# Designing a minibinder against a LAGLIDADG homing endonuclease

The target was a LAGLIDADG homing endonuclease from Agaricomycetes, a member of a family of DNA-cutting enzymes. Its binding site spanned helices, strands and loops, and faced helices 1 and 3 of a 63-residue minibinder.

Target sequence, possibly a single domain: MNKTLKDMLIGVILGDAHLKRLGLDKAFISFEQSNKKAEYLNHLLTLTKEELPVINEEVKEYSREDQRYNTTNKSLYFRTKSVEELKPFADLFLDSEGKKVIPLKIAEHLTPRSLAFWIMDDGQQVKRGGVTLCTDSFKSDEIQILREALKTNFNLETSIHKKKSNRIVKPSMKESI

Starting binder: QEMDEIRREQNRLFFEKMPELFRLMREDRRGERSEEAFREILKGLPPAQREVLEALYEIMRAQ

Co-folded model of the target and the binder:
């Protein structure tokens, strides 16, 4: 697997991509984005297709209605076939129950390109600069592992925003990138 | 204490450059002038932080 795809996979797994085991020796990864990020999702598909077989040769569209405003929201989606090449990623990022976890040695895998993909996938730009990354699915000790990796690898100090009613729509980790 | 000041300065510079990059990509993602402006954005950053912004630039241009 080429380095660009490896780095991409690390980044999107930290973000919103869904990684799942199939049996003992295979895994697949799926991607979903709003239609506003169609160019980004198509870029991910292009990079993925170079080395991994996909179920969806083109991104698939789903429509959802927002009943409050009687509007339609669209989502784009693709996934890989189940392949052995994704097993190392499943072993790294999934516990025995298939839940996403942060490995203790995440800093060994978190490259500049991985961080860039994580930002593109899950980053929200704040008005005074920097980016907020959503870490709602991670435990406190896992968030600290991620913060230490950012500090070690990139000299980036971060802070944590609590997700409460007045800030719940913001990412749960304040990253002062 | 001195280490904290060094890290704060590095973070401050990165904070200033990151929004400039995103603004540049919104306005002129693939234009010739964007590459010159991008190289100016990288000035003064430590190597690891430059590499992050370079990767972001590459992803955004390739879309």
């Amino acid at each position: 697997m080429n380095k660009t795809l490896k780095d991409m996979l690390i980044g999107v797994i930290l973000g919103d991509a869904h990684l799942k085991r199939l049996g003992l020796d295979k895994a697949f990864i799926s991607f979903e984005q709003s239609n506003k990020k169609a160019e980004y999702l198509n870029h991910l598909l292009t990079l993925t297709k170079e080395e991994l077989p996909v179920i969806n040769e083109e991104v698939k569209e789903y429509s959802r209605e927002d009943q409050r405003y009687n509007t339609t929201n669209k989502s784009l989606y693709f996934r890989t076939k189940s392949v052995e090449e994704l097993k190392p990623f499943a072993d790294l990022f999934l516990d025995s129950e298939g839940k996403k976890v942060i490995p203790l040695k995440i800093a060994e895998h978190l490259t500049p390109r991985s961080l860039a993909f994580w930002i593109m996938d899950d980053g929200q730009q704040v008005k005074r600069g920097g980016v907020t990354l959503c870490t709602d699915s991670f435990k406190s000790d896992e968030i600290q592992i991620l913060r230490e990796a950012l500090k070690t690898n990139f000299n980036l100090e971060t802070s944590i925003h609590k997700k409460k009613s007045n800030r719940i729509v913001k990412p749960s980790m304040k990253e002062s990138i | 204490q001195e280490m904290d000041e060094i890290r704060r300065e590095q973070n401050r510079l990165f904070f200033e450059k990151m929004p400039e990059l995103f603004r540049l990509m919104r306005e002129d993602r693939r234009g010739e002038r964007s590459e010159e402006a991008f190289r100016e954005i990288l000035k003064g950053l430590p190597p690891a932080q430059r590499e992050v912004l370079e990767a972001l630039y590459e992803i955004m241009r390739a879309q």

All structures and outcomes were computed, so statements about binding describe predicted interface quality, untested by experiment. Each mutant was made from, and compared with, the best design so far, called the baseline. Changes always refer to the binder.

## Mutant 1: F14L/F22M/E51L/I59K

In helix 1, F14 and F22 lay against target L156 and Q125, respectively. In helix 3, E51 met target P112, and I59 covered target A116, F117 and M120. The changes gave a far worse predicted binder, with no reliable placement, and were discarded. Burying lysine's charge in a hydrophobic patch may have contributed, although its effect was not isolated.

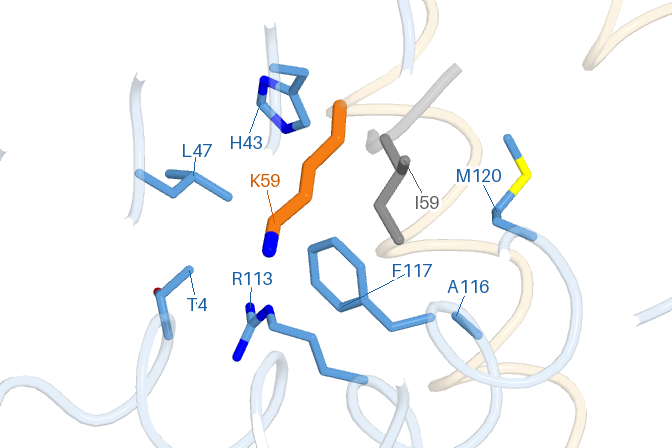
I59K laid onto the baseline pose, with the old side chain gray, the new one orange, and target residues, including A116, F117 and M120, blue. The close-ups each come from a single predicted structure, whose polar contacts are dashed; the text counts only contacts that most of the models share.

## Mutant 2: Q49H

Q49, in helix 3, hydrogen-bonded to the target backbone at F154 and N155 and touched target L156. Predicted affinity after Q49H was essentially unchanged, and the baseline stood. Histidine kept the F154 bond and the L156 contact, suggesting that its polar ring could do much of glutamine's job.

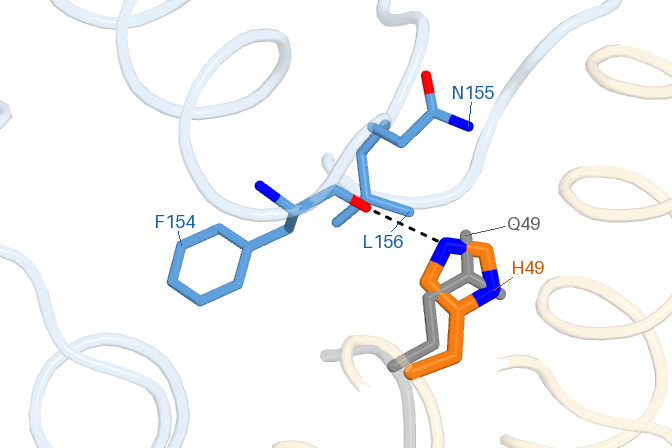
Q49H beside target F154, N155 and L156.

## Mutant 3: F15T

F15, in helix 1, rested on target strand residue G130. The computed binding outlook was positive, and F15T entered the baseline. Threonine still touched G130. A small polar side chain may suit the exposed backbone around a glycine, but the contacts did not clearly explain the gain.

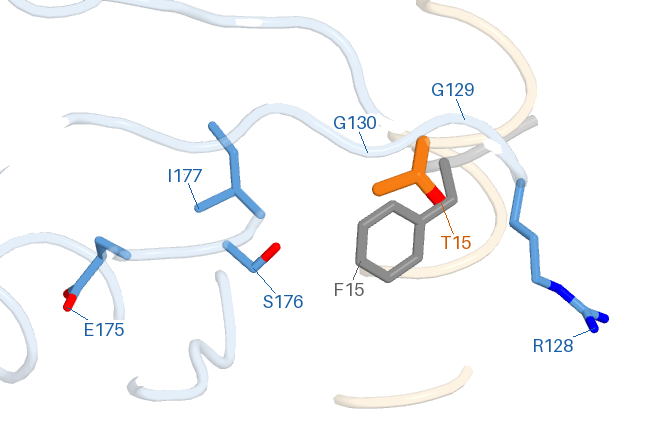
F15T near target R128, G129 and G130.

## Mutant 4: R7K/Q10M/A48Y/M60N

In helix 1, R7 lay against the like-charged target K151, and Q10 grazed target N155. In helix 3, A48 met target F154 and M60 met target M120. This was predicted to be a much poorer binder and was dropped. No dependable pose emerged. Crowding by tyrosine or the loss of methionine's hydrophobic contact could have been responsible.

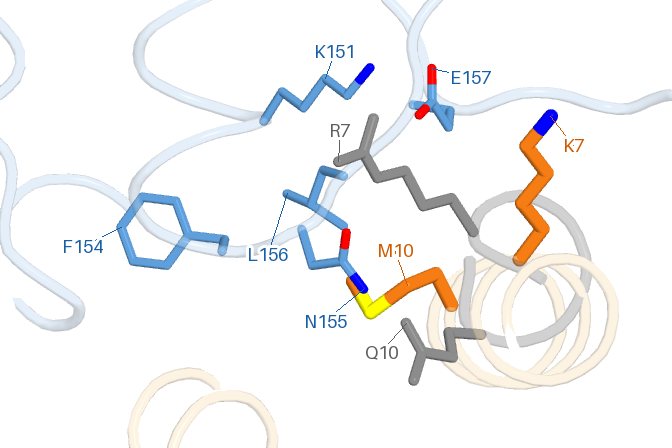
R7K/Q10M near target K151, N155 and E157.

## Mutant 5: T15F/V52I/A62G

T15 touched target G130. In helix 3, V52 nestled among target P112, L115 and F154, while A62 just reached target H43. Modelled affinity fell, so the baseline was retained. F15 now met target M173 and K174, while I52 kept valine's partners. Isoleucine may have fitted less well, or glycine may have loosened the helix end.

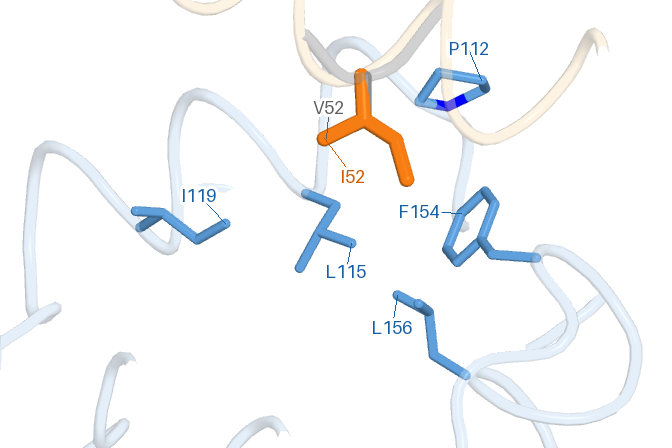
V52I among target P112, L115 and F154.

## Mutant 6: I59W

I59 sat against target helix residues Y40, A116, F117 and M120. The predicted outlook for binding was strongly negative, and isoleucine stayed. Tryptophan reached target H43 but left A116 and F117, and the binder shifted, losing contacts at T15 and Q49. The indole ring was probably too bulky for the original fit.

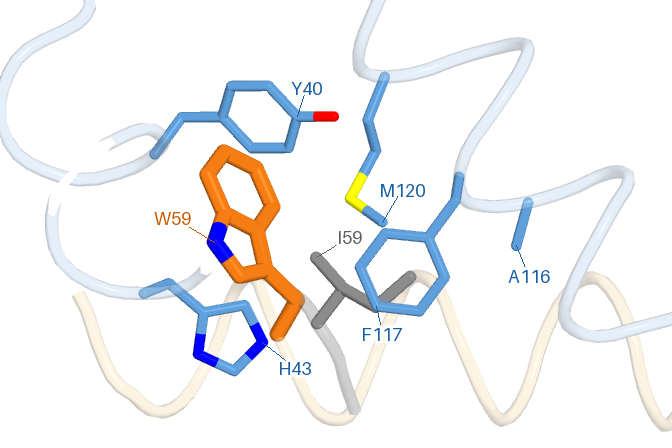
I59W with target Y40, H43, A116, F117 and M120.

## Mutant 7: N11L/F14V/I59Y/Q63M

N11, in helix 1, hydrogen-bonded to the target backbone at E157, and F14 met target L156. I59 occupied its hydrophobic patch, and terminal Q63 touched target E39 and Y40. The changes produced a far worse binder in the model and were rejected.

The pose moved, with Y59 hydrogen-bonding to target R113 and M63 adding contacts with target H43 and M120. L11 lost the backbone bond and V14 scarcely reached L156, which plausibly loosened helix 1.

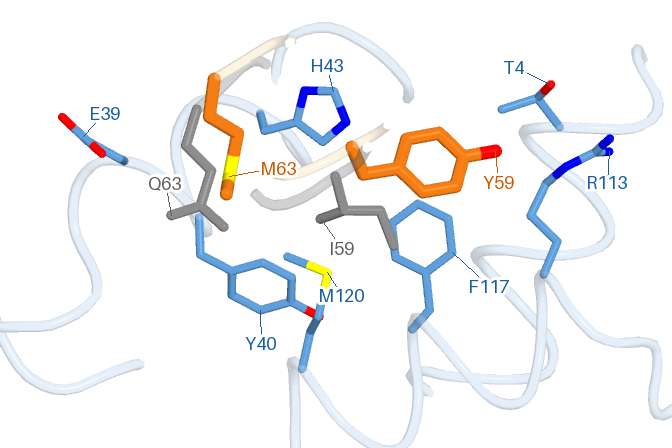
I59Y/Q63M near target Y40, H43, R113 and F117.

## Mutant 8: M3A/N11Q/Q49H/Q63M

M3, in helix 1, had no lasting target contact. N11 and Q49 bonded to the target backbone at E157 and F154, respectively, and Q63 touched target E39 and Y40. Predicted affinity improved, and all four changes were carried forward.

Q11 kept its backbone bond and added packing against target L156 and E157. H49 bonded to both target F154 and N155, and M63 extended onto target H43 and M120. Extra packing with the hydrogen bonds preserved probably helped, though no single change could be credited.

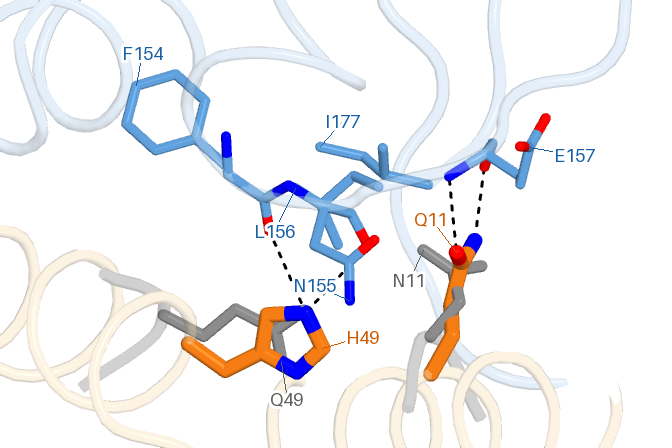
N11Q/Q49H along target F154, N155, L156 and E157.

## Mutant 9: F14M

The ring of F14 leaned on target loop residue L156. The modelled binding outlook was sharply negative, so phenylalanine remained. Methionine turned toward target G129 and M173, and binder M18 lost touch with target V131. A flexible hydrophobic chain apparently could not replace the broad, rigid ring against L156.

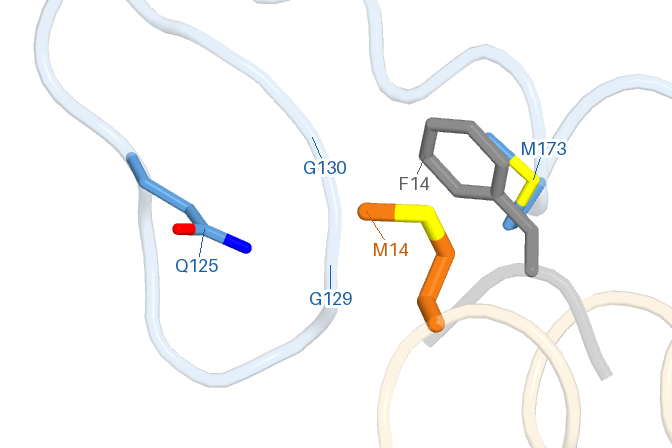
F14M near target G129 and M173, with the baseline binder laid onto the new pose.

## Mutant 10: T15M/V52S/A62T

T15 touched target G129 and shared a backbone-to-backbone hydrogen bond with target G130. V52 met target L115 and F154, and A62 grazed target H43. The result was a much worse predicted binder, which was set aside. It could not be placed with confidence. One plausible cause was serine, which is small and polar for valine's hydrophobic seat.

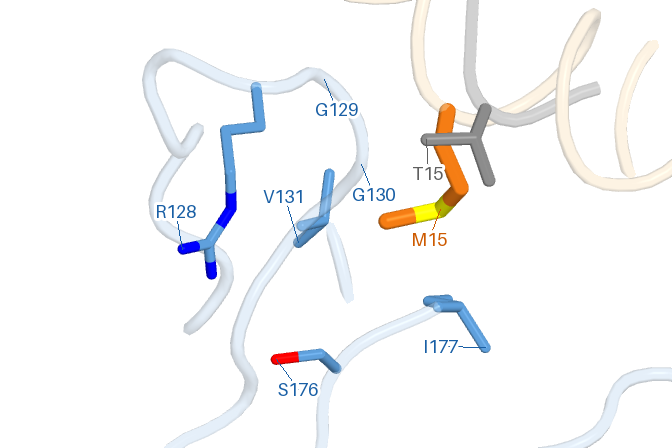
T15M laid onto the baseline pose near target G129, G130 and V131.

## Mutant 11: R7K/R29M/I59K

R7 formed a salt bridge with target E157, as did loop residue R29 with target E39. I59 covered target A116, F117 and M120. Computed affinity dropped steeply, and the baseline held. As with the earlier mutants containing I59K or R7K, no convincing pose was found. Burial of K59 was a likely cost, perhaps compounded by removing the charge of R29.

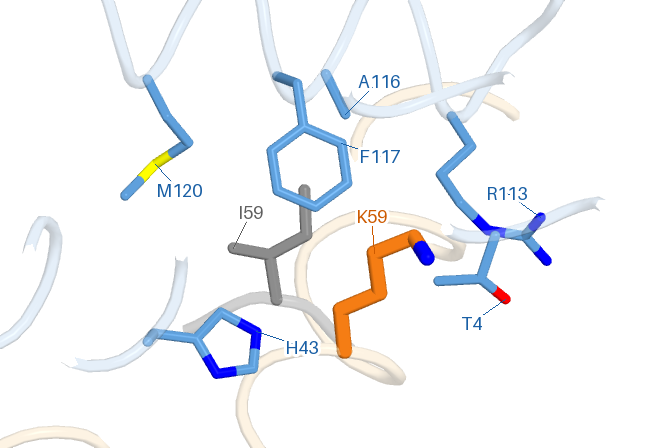
I59K laid onto the baseline pose near target A116, F117 and M120.

## Mutant 12: T15F/P19G/E32P

T15 and P19, both in helix 1, touched target G129, while loop residue E32 had no consistent target partner. The predicted binding outlook was positive, and this mutant became the baseline.

F15 now contacted target G130, V131, L156 and K170. Binder M18 moved onto target I119, and E58 formed a salt bridge with target R113. G19 only brushed target Q125, and P32 stayed off the interface. Phenylalanine at position 15 had fared worse earlier, so removing the nearby proline may have let its ring settle differently, although P19G was not tested alone.

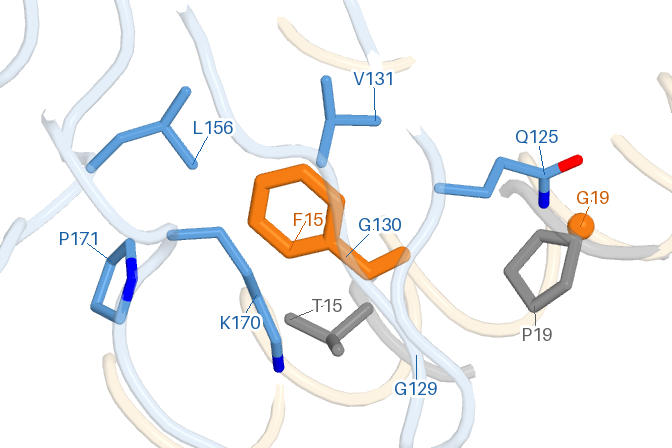
T15F/P19G near target G129, G130, V131, L156 and K170.

## Mutant 13: R7K/M18T/A55L/L56M

In helix 1, R7 lay along target N155 and E157, and M18 met target I119. In helix 3, A55 touched target R113, and L56 covered target A116, I119 and M120. The changes made a worse predicted binder and were not kept.

L55 and M56 retained the old partners, but K7 only grazed N155, T18 switched to target V131, and binder F15 lost target G130 and V131. The cost may therefore have arisen in helix 1.

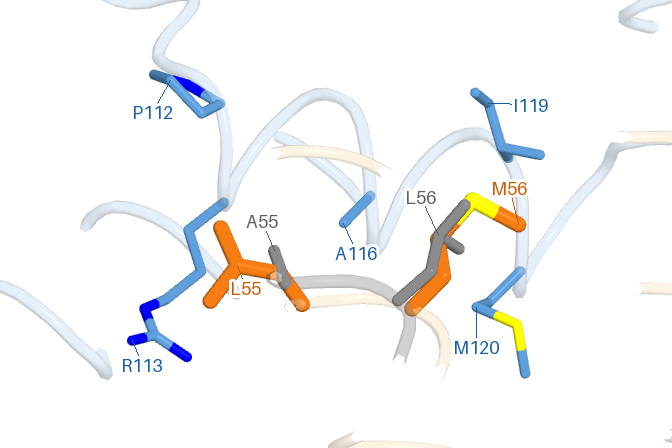
A55L/L56M facing target P112, R113, A116, I119 and M120.

## Mutant 14: R12L/F15V/R26H/A62D

R12 and R26, in helix 1, and A62 made only glancing contacts, with target M173, Q125 and H43, respectively. F15 met target G130, V131, L156 and K170. Expected affinity was about the same, leaving the baseline in place. V15 touched target G129 and G130, and binder M18 returned to V131, perhaps compensating for the missing ring. The other changes lay at the margins of the interface.

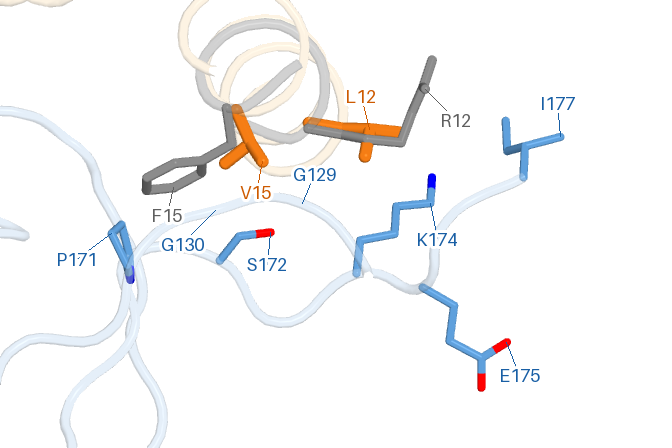
R12L/F15V near target G129, G130 and P171.

## Mutant 15: F14H

F14 still rested against target L156. The computed outlook for binding was negative, and the change was discarded. Histidine hardly reached L156, while binder F15 lost target V131 and binder M18 lost target I119. Aromatic character alone seemed insufficient, and this position probably needed phenylalanine's size and hydrophobicity too.

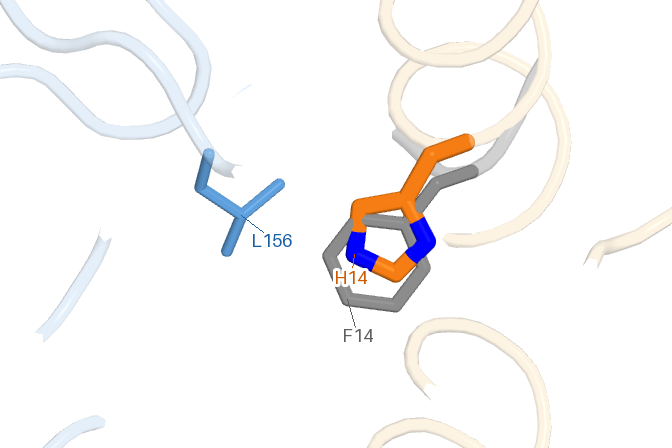
F14H beside target L156.

## Mutant 16: R7I/Q11K/R29N

R7 touched target N155 and E157. Q11 met target L156 and P171 and bonded to the E157 backbone, while R29 paired with target E39. Predicted affinity was reduced, so none of the changes was adopted. I7 kept only N155, K11 preserved the backbone bond but left P171, and N29 made no steady contact. The lost salt bridge and sparser packing may both have mattered.

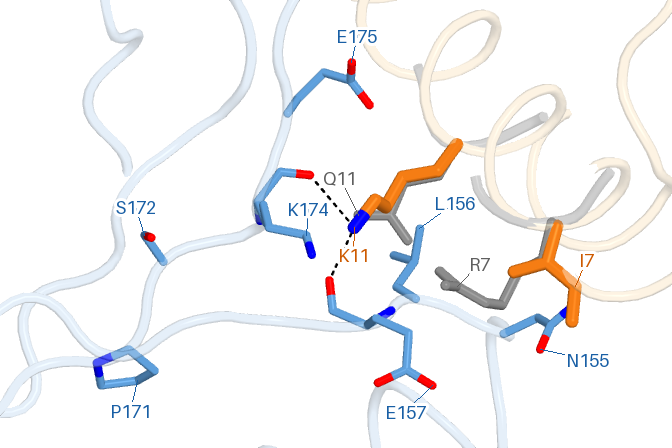
R7I/Q11K near target N155, L156, E157 and P171.

## Mutant 17: Q11N/G19P/A48P/R61M

Q11 spanned target L156, E157 and P171. G19 skimmed target Q125, A48 skimmed target N153 and F154, and R61, in helix 3, had no regular partner. The model indicated a worse binder, and the baseline stayed.

N11 still bonded to the target backbone but lost P171, P48 met F154, and binder F15 lost target V131. Proline lacks a backbone hydrogen-bond donor, so either new proline might have disturbed its helix.

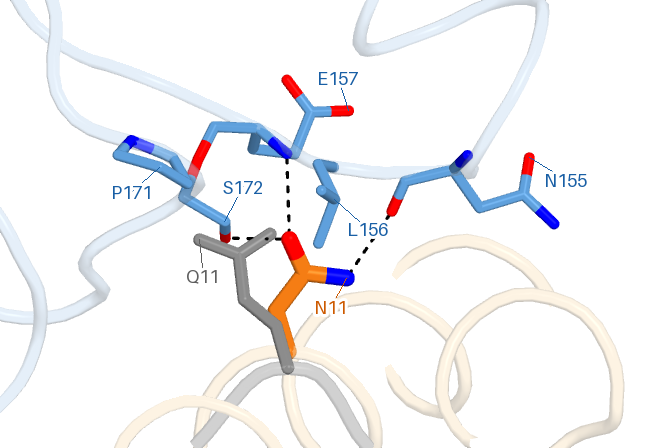
Q11N near target N155, L156, E157 and P171.

## Mutant 18: R7I/Q11L/F22L

R7 lay against target N155 and E157, Q11 bonded to the E157 backbone, and F22 met target Q125. The predicted binding outlook was strongly negative, and the mutant was dropped. I7 lost steady contact, while L22 still reached Q125. L11 packed against target L156 and E157, but its side chain could not hydrogen-bond, a likely weakness shared with mutant 7.

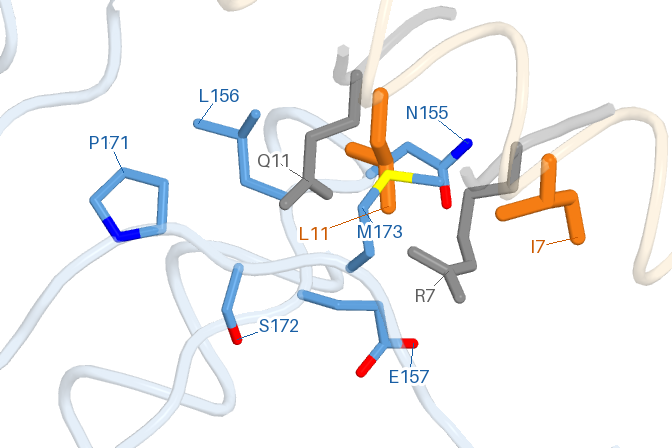
R7I/Q11L beside target N155, L156 and E157.

## Mutant 19: I59Y

I59 covered target A116, F117 and M120. Tyrosine gave a worse predicted binder, so isoleucine was retained. Y59 gained target Y40 and H43 but, like tryptophan before it, lost A116. This suggested that a compact hydrophobic fit mattered more here than a longer reach.

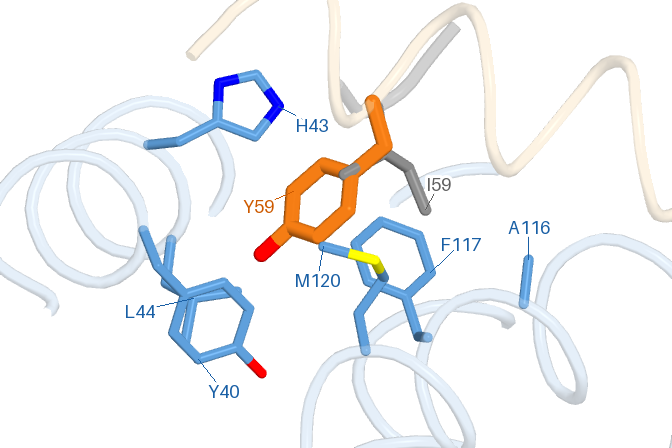
I59Y among target Y40, H43, A116, F117 and M120.

## The resulting design

Mutant 12 was the best design overall, with a confidently modelled interface and far better predicted binding than the start. It carried M3A/N11Q/P19G/E32P/Q49H/Q63M, position 15 having returned to phenylalanine.

Final binder: QEADEIRREQQRLFFEKMGELFRLMREDRRGPRSEEAFREILKGLPPAHREVLEALYEIMRAM

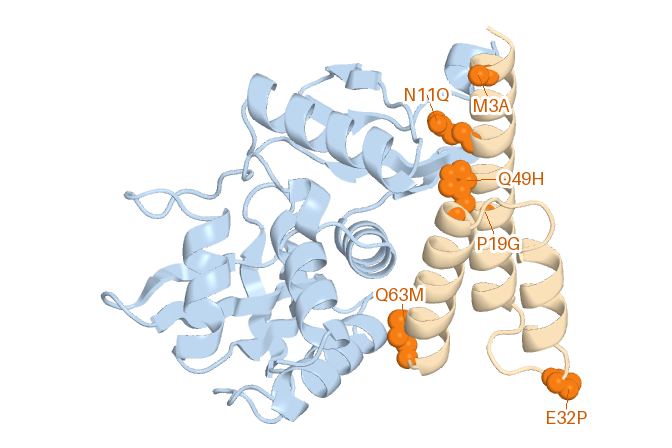
The final complex, with the target pale blue, the binder pale orange, and side chains that differ from the start as orange spheres.

## What the target asks of a binder

On helix 3, the predictions favored aliphatic side chains matched to the target's hydrophobic surface. The clearest case was I59, against target A116, F117 and M120, where large aromatic rings did worse even as single changes. V52 sat among target P112, L115 and F154, while L56, M60 and terminal M63 gathered around target M120, though these positions were varied only in combinations.

On helix 1, the predictions favored phenylalanine at position 14 against target L156. Positions 11 and 49 appeared to need side chains that could hydrogen-bond to the target backbone between F154 and E157, with glutamine suiting the former and histidine or glutamine the latter. Position 15 accepted small or large residues depending on its surroundings. Salt bridges from R29 to target E39 and from E58 to target R113 completed the interface.

The predictions argued most directly against enlarging I59 or replacing F14. With less certainty, because other changes accompanied them, they also argued against lysine at binder positions 7 and 59, leucine at 11, small polar residues at 52 and 60, and removal of the charge at 29.